# Redesigning a nanobody against the flagellar rod protein FlgB

## The target and its site

The target is FlgB from an unclassified *Solimonas*, a protein of the rod in the bacterial flagellar basal body; the sequence used here may be a single domain of it.

Target sequence: MSDPLSSVTFDLALASLDLSMARHRLIAANIANHATAGYEPQRLDFESHLAAINASAQAGAPQADVREQLRALVEGLPVEAQGGQTVQLDDEINQLLTNTLHYNAVLTGLGKLGALNKIAIDGAP

The site combines helix and loop. The helices offer a greasy patch around Phe46 and Leu73, with His49 beside it, and a charged face formed by Asp65, Glu68 and Arg71. The loops add Gln42, Arg43 and Leu44 on one side and Glu75, Gly76 and Pro78 on the other.

The binder is a nanobody, numbered sequentially along its chain.

Starting sequence: QVQLQESGGGLVQAGGSLRLSCAASGSISDIYLATWYRQAPGKQREWVATMNRNGRISYASSVEGRFTLSRDNAKNTVYLQMNSLKPEDTAVYYCNLLSRSGDYWGQGTQVTVSS

Backbone model:
Amino acid sequence: MSDPLSSVTFDLALASLDLSMARHRLIAANIANHATAGYEPQRLDFESHLAAINASAQAGAPQADVREQLRALVEGLPVEAQGGQTVQLDDEINQLLTNTLHYNAVLTGLGKLGALNKIAIDGAP
Amino acid sequence: QVQLQESGGGLVQAGGSLRLSCAASGSISDIYLATWYRQAPGKQREWVATMNRNGRISYASSVEGRFTLSRDNAKNTVYLQMNSLKPEDTAVYYCNLLSRSGDYWGQGTQVTVSS
Repeated sequence: MSDPLSSVTFDLALASLDLSMARHRLIAANIANHATAGYEPQRLDFESHLAAINASAQAGAPQADVREQLRALVEGLPVEAQGGQTVQLDDEINQLLTNTLHYNAVLTGLGKLGALNKIAIDGAP
Repeated sequence: QVQLQESGGGLVQAGGSLRLSCAASGSISDIYLATWYRQAPGKQREWVATMNRNGRISYASSVEGRFTLSRDNAKNTVYLQMNSLKPEDTAVYYCNLLSRSGDYWGQGTQVTVSS
């Protein structure tokens, strides 16, 4: 709780959810257009950007800068799926969302366990 | 394959200005994010500024008010105008473009601000 990295860790987890959903939409578009002549598949590699933001946060970057960087990353990605393939896209998004929500729940649970460990160390009854 | 070239670095006195450019060697049509980073010797790479596809521009608190990020869509070039430079701004500046086709990085350009 008093560790500034705990708050940024939650922000990174939430950004990871949004970015995973955006990548899912891009993957669905690639699948829907794989037989379309001249189509260039869309790619999104955000994990290296998230890792860089996390490393910066661990090195002591201001939380406001970390959050703004995360916001710019999430807001800059395409969010619109192609028409006609919405049924397949929805199914893939649901699967990805379920996995991402599970990951996010685990990350949140680790943050809560860290807070409980700190209470136990400092003066647990 | 797209390759990035930074330019405009150099030696400048404190209080001076420099304009960095980041130009792609090929055609890029769908830039999602244009980001400048910097890395001083012995330090971790630091975020400087980002422009997303929606036109939102964000700056690190250490440079806000002094640096201005802009883009020339016709030339597919991103600029970082750096004013009121301080010795703390001394670093290698890297350009990153995250686009539809990939994530591209430049080789970096040295900026040295003397007192």

In the starting model, binder Arg56 forms salt bridges with target Glu68 and Glu75. Binder Tyr32 lies against Pro78, Leu33 against Leu73, and Leu98 against Leu44. Framework residues Gln44, Trp47 and Ser61 cover Ala59, Asp65, Glu68 and Gln69. Every structure and every binding effect described here is computed, not measured. Each design is compared with the parent sequence, the best design so far.

## Y32S/R100F

Y32S (CDR1) and R100F (CDR3) together give a poorer predicted binder than the parent sequence, which is retained. In the parent, Tyr32 covers target Pro78, while Arg100 packs against Gln42 and pairs backbone to backbone with Arg43. The new model has no reliable pose. Serine probably offers Pro78 too little surface, though the pair cannot be separated.

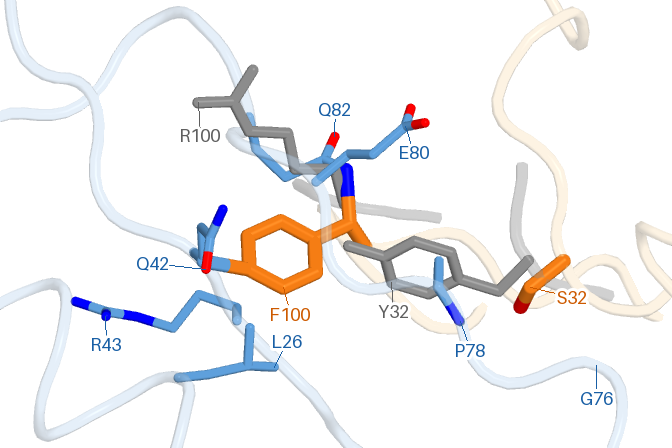
Close-up of Y32S and R100F, with old side chains gray, new ones orange and target residues, including Gln42, Arg43 and Pro78, blue. Throughout, dashed lines are the polar contacts of just the one model drawn; a bond that most other predictions lack is treated as absent in the text.

## L33I/N52H

L33I (CDR1) and N52H (CDR2) score far below the parent sequence, which stays in place. Leu33 rests on target Leu73, and Asn52 on Gly76. Isoleucine is as greasy as leucine, so the lost contacts do not explain the size of the drop. Histidine is bulkier than asparagine and may fit poorly at Gly76, but the interface is not confidently modelled.

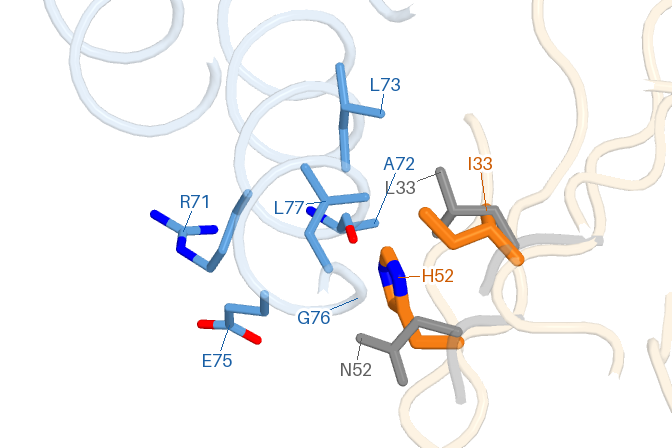
Close-up of L33I and N52H, laid onto the earlier design's pose, near target Leu73 and Gly76.

## Y32N/R56Y

With Y32N (CDR1) and R56Y (CDR2), the design is a far poorer predicted binder, and neither substitution is kept. Arg56 bridges target Glu68 and Glu75, although it also sits near the like-charged Arg71. Tyrosine has no positive charge with which to replace those bridges, a likely cost. Y32N also removes the aromatic ring over Pro78, so the blame may be shared.

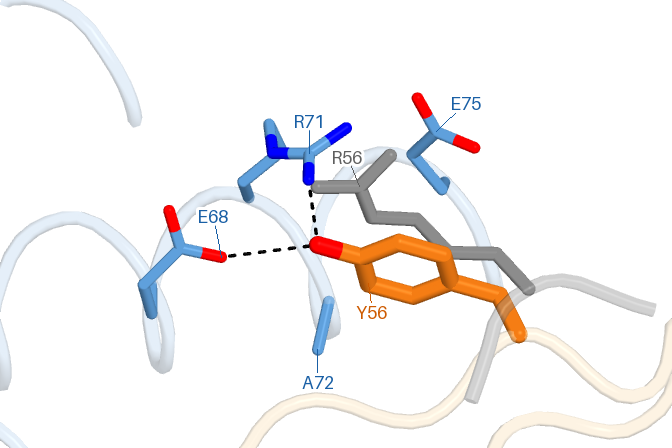
Close-up of R56Y, with target Glu68, Arg71, Ala72 and Glu75.

## N96L/L98P

The CDR3 substitutions N96L and L98P score far below the parent sequence, which is unchanged. Asn96 makes only slight contact with target His49, whereas Leu98 packs on Leu44. Proline is smaller than leucine and restricts the backbone, which may disturb the loop. No dependable pose shows where either new residue would settle.

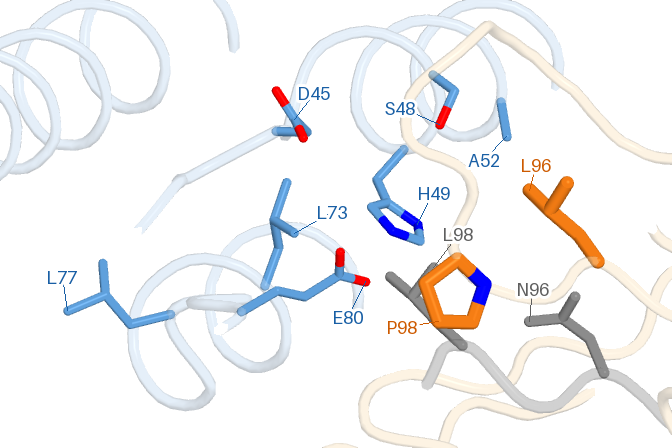
Close-up of N96L and L98P, with target Asp45, His49, Leu73 and Leu77 among the residues drawn.

## N54A/D103E

N54A (CDR2) and D103E (CDR3) make a far poorer predicted binder, so the parent sequence stands. The Asn54 side chain hydrogen-bonds to the backbone of target Glu75, and alanine cannot do the same. Asp103 hydrogen-bonds to His49 while lying close to the like-charged Asp45. Glutamate keeps the negative charge but is longer. The losses at the two positions cannot be apportioned.

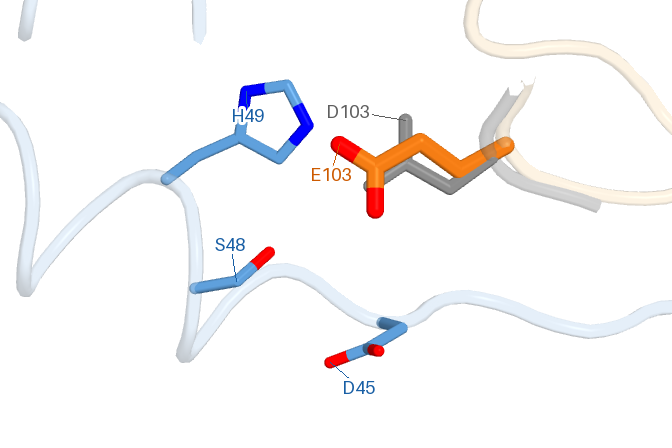
Close-up of D103E, laid onto the earlier design's pose, with target Asp45, Ser48 and His49.

## R56Y/N96Y

R56Y (CDR2) returns, now beside N96Y (CDR3), and the result again falls far below the parent sequence, which is kept. The common substitution removes the positive charge facing target Glu68 and Glu75, consistent with a need for arginine there. That remains an inference, since each design with R56Y carries a second substitution. Asn96 has little contact to lose, and the model does not show what Tyr96 does.

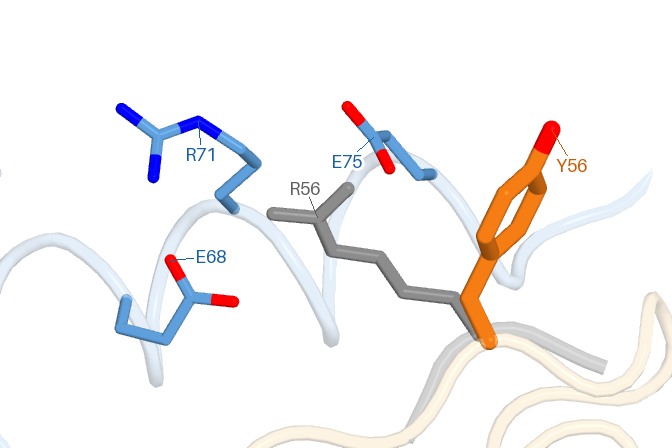
Close-up of R56Y, laid onto the earlier design's pose, with target Glu68, Arg71 and Glu75.

## N96D/D103F

Both substitutions, N96D and D103F, fall in CDR3, and the design scores far below the parent sequence, which continues unchanged. Asp103 hydrogen-bonds to target His49. Phenylalanine has no polar side-chain group to maintain that bond, a plausible reason for the drop. N96D places another negative charge in a region that contains Asp45, so it may contribute too.

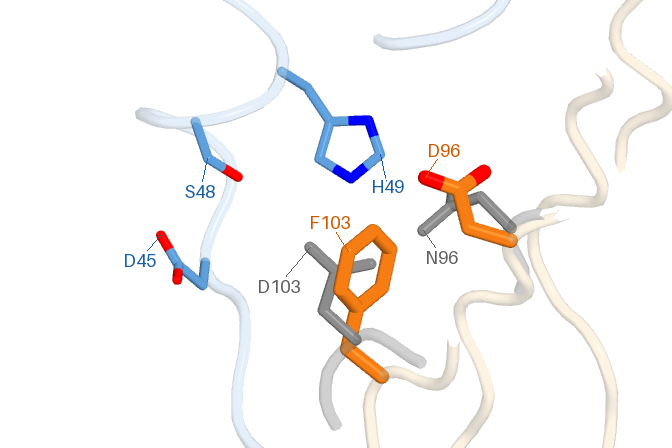
Close-up of N96D and D103F, laid onto the earlier design's pose, with target Asp45, Ser48 and His49.

## I31F/Y32L

I31F and Y32L, neighbours in CDR1, yield a poorer predicted binder, and the parent sequence remains. Ile31 has no steady contact with the target, while Tyr32 covers Pro78. Leucine is greasy but lacks tyrosine's ring and hydroxyl, so it may be a weaker partner for this surface. The new pose is too uncertain to show whether Phe31 reaches the target.

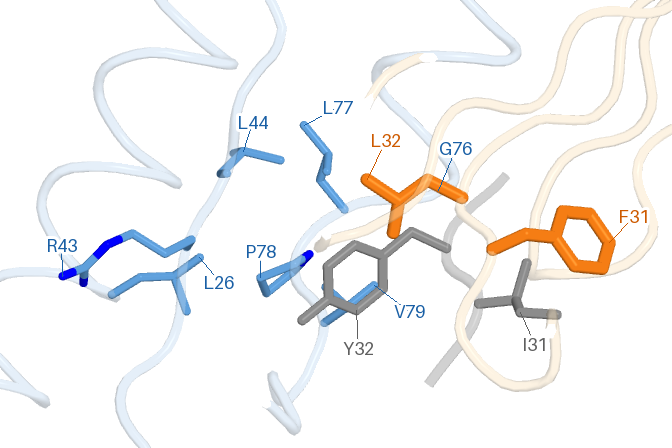
Close-up of I31F and Y32L, with target Arg43, Leu44, Leu77 and Pro78 among the residues drawn.

## T50I/R53L

T50I and R53L, both in CDR2, score far below the parent sequence, and neither is carried forward. Thr50 packs on target Ala72, and Arg53 on Gly76. Both replacements are greasier, and Ile50 is also larger beside the small Ala72, so crowding is possible. The old contacts alone do not account for so large a fall.

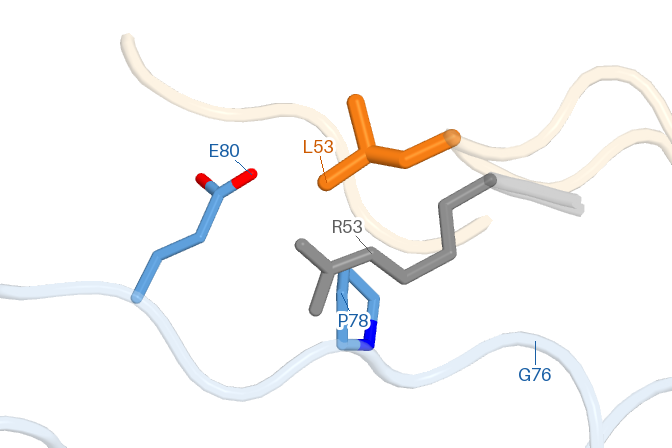
Close-up of R53L, with target Gly76, Pro78 and Glu80.

## Y32D/R53T

Y32D (CDR1) and R53T (CDR2) together are a far poorer predicted binder, leaving the parent sequence in place. Aspartate exchanges the aromatic surface over target Pro78 for a small, charged group, a probable mismatch. R53T also shortens the side chain that packs on Gly76. The two effects are not isolated, and the interface has no trustworthy pose.

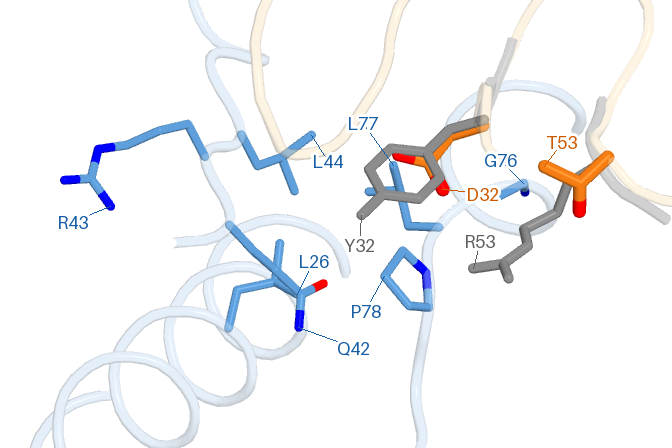
Close-up of Y32D and R53T, laid onto the earlier design's pose, with target Arg43, Leu44, Gly76 and Pro78 among the residues drawn.

## N52Q/R100M

N52Q (CDR2) and R100M (CDR3) score far below the parent sequence, which persists. Asn52 rests on target Gly76, and glutamine is a longer version of the same chemistry, possibly too long for the space. Arg100 packs on Gln42 and pairs with Arg43 through its backbone. Methionine could in principle preserve that pairing, so the contacts do not settle which substitution does the damage.

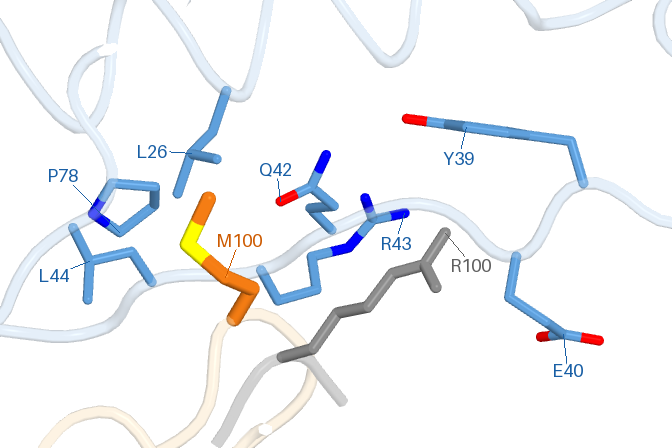
Close-up of R100M, laid onto the earlier design's pose, with target Glu40, Gln42, Arg43 and Leu44 among the residues drawn.

## T50V/R56N

The CDR2 pair T50V and R56N is a far poorer predicted binder, and the parent sequence is still the starting one. Asparagine is polar but uncharged, so it cannot form the salt bridges that Arg56 makes with target Glu68 and Glu75. T50V is close in size to threonine but loses its hydroxyl beside Ala72. The lost charge is the more evident cost, though not a proven cause.

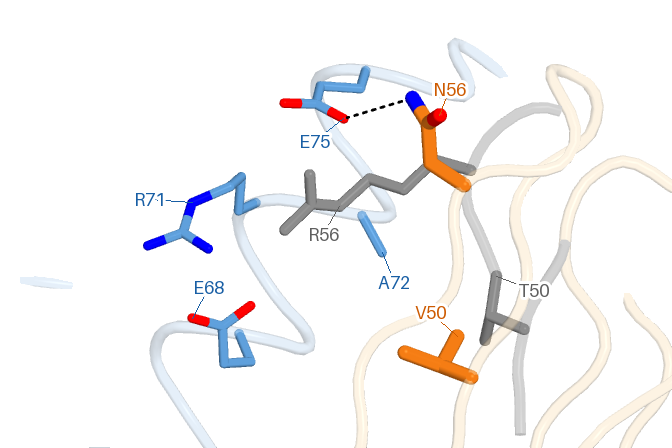
Close-up of T50V and R56N, with target Glu68, Arg71, Ala72 and Glu75.

## T50S/L98W

T50S (CDR2) and L98W (CDR3) score above the parent sequence and become part of it. Leu98 touches only target Leu44, whereas Trp98 spreads over Leu44, Asp45, Phe46, His49 and Leu73. Its large aromatic surface probably suits this greasy patch. Ser50 retains only a slight contact with Ala72, and Leu33 shifts from Leu73 to Ala72. The added contacts favor tryptophan, but the gain belongs to the pair.

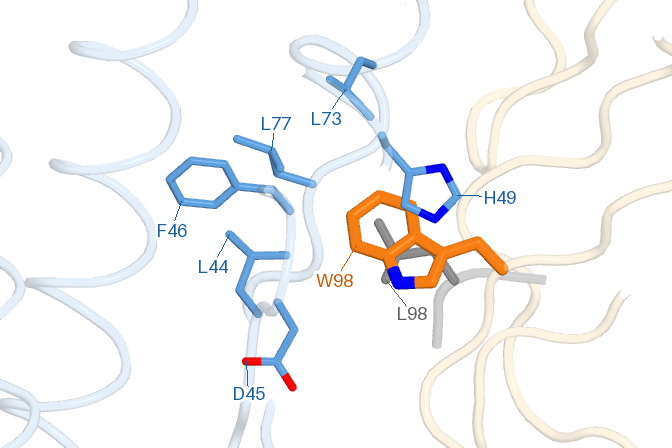
Close-up of L98W, with target Leu44, Asp45, Phe46, His49, Leu73 and Leu77.

## R100S/D103T

Two more CDR3 substitutions, R100S and D103T, produce a better predicted binder, and both are carried forward. In this parent, Arg100 merely brushes target Pro41, Ala81 and Gln82. Ser100 packs on Gln42 and pairs with Arg43 through the backbone, as Arg100 does in the starting model. Thr103 keeps the hydrogen bond to His49, adds packing and sheds a negative charge. Arg56 loses its packing on Glu75. Small, polar side chains seem to suit both positions.

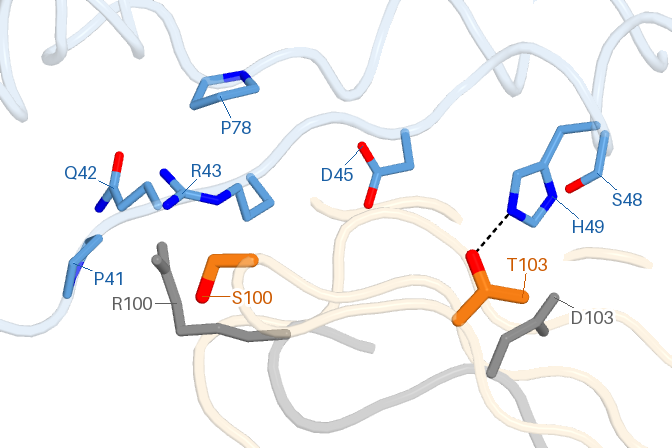
Close-up of R100S and D103T, with target Gln42, Arg43, Asp45 and His49 among the residues drawn.

## S29E/R56S

S29E (CDR1) and R56S (CDR2) send the score far below the parent sequence, and both are dropped. Arg56 still bridges target Glu68 and Glu75 in this parent; serine is short and uncharged, so it cannot. Ser29 has no steady contact, and the effect of a glutamate there is unresolved. The outcome fits a need for positive charge at position 56, without isolating it.

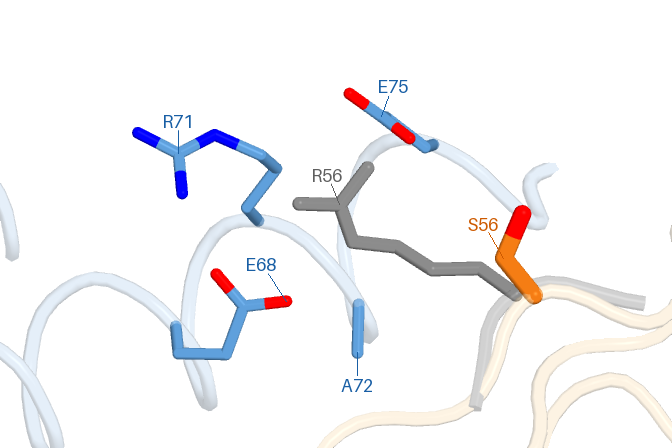
Close-up of R56S, laid onto the earlier design's pose, with target Glu68, Arg71, Ala72 and Glu75.

## D30A/S58Y

D30A (CDR1) and S58Y (CDR2) give a better predicted binder than the parent sequence, and both are retained. Asp30 sits near the like-charged target Glu80; Ala30 removes that repulsion and only grazes Gln82. Ser58 packs on and hydrogen-bonds to Glu68, whereas Tyr58 covers Arg71 and Ala72 and hydrogen-bonds to Glu75.

The surroundings adjust as well. Tyr32 gains packing on Arg43, and the Asn52 side chain now hydrogen-bonds to the backbone of Glu75 instead of Ala72. Asn54 loses its bond to the Glu75 backbone, and Arg56 its bridge to Glu68. Tyrosine's larger surface and relief of like charge both plausibly help, in unknown proportions.

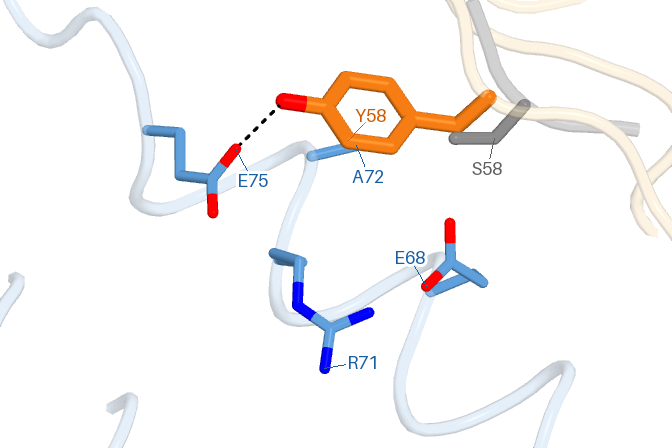
Close-up of S58Y, with target Glu68, Arg71, Ala72 and Glu75.

## W98H/T103L

W98H and T103L, both in CDR3, score far below the parent sequence and are not kept. Trp98 covers target Leu44, Asp45, Phe46, His49, Leu73 and Leu77, and histidine is smaller and more polar. Leucine at 103 cannot make the side-chain hydrogen bond that Thr103 forms with His49. Either loss could matter, and no confident pose separates them.

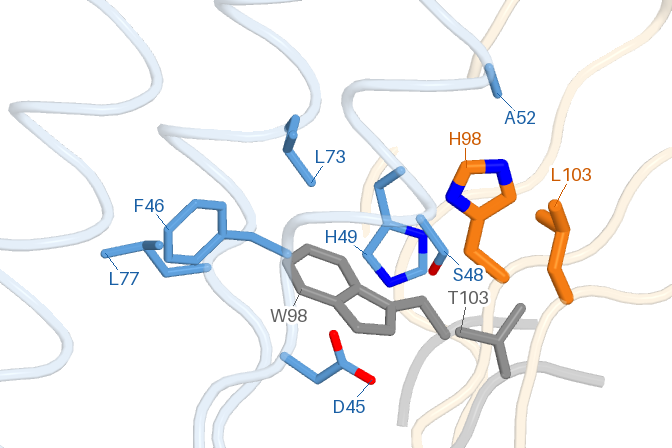
Close-up of W98H and T103L, with target Asp45, Phe46, His49, Leu73 and Leu77 among the residues drawn.

## The final sequence

The best design carries D30A, T50S, S58Y, L98W, R100S and D103T, and is a far better predicted binder than the starting sequence.

Final sequence: QVQLQESGGGLVQAGGSLRLSCAASGSISAIYLATWYRQAPGKQREWVASMNRNGRIYYASSVEGRFTLSRDNAKNTVYLQMNSLKPEDTAVYYCNLWSSSGTYWGQGTQVTVSS

Its interface is modelled with confidence. Besides the contacts already described, the Tyr32 side chain hydrogen-bonds to the backbone of target Arg43, and Ser29 hydrogen-bonds to Glu40.

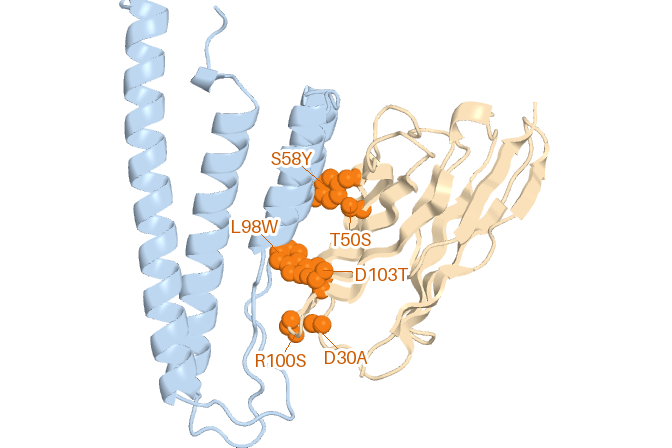
The whole final complex, with the target pale blue, the binder pale orange and the side chains that differ from the start shown as orange spheres.

## What this target wants from a binder

The predictions favor a broad aromatic residue at binder position 98, over the patch formed by target Leu44, Phe46, His49, Leu73 and Leu77. Tryptophan appears in the improved designs, while proline and histidine appear in poor ones, always with a second substitution.

Position 56 favors arginine, facing Glu68 and Glu75. Tyrosine, asparagine and serine all accompany large predicted losses. Position 32 favors tyrosine, against Pro78 and Arg43; serine, asparagine, leucine and aspartate all coincide with poorer scores.

Position 103 appears to want a compact side chain that can hydrogen-bond to His49. Threonine is favored over the original aspartate, while phenylalanine, leucine and the longer glutamate occur in failing pairs. At position 100, serine is preferred to arginine within its pair, and phenylalanine and methionine bring no gain. Position 58 favors tyrosine, near Arg71, Ala72 and Glu75, though its benefit is not separated from that of D30A.

Near Ala72 and Gly76, the predictions advise restraint. Serine is tolerated at position 50, whereas isoleucine and valine appear in poor designs, as do histidine and glutamine at position 52. Negative charge near Glu80 or Asp45 is best avoided where a neutral residue can serve. Because every design changes two positions at once, these preferences are guides for single-substitution tests, not settled rules.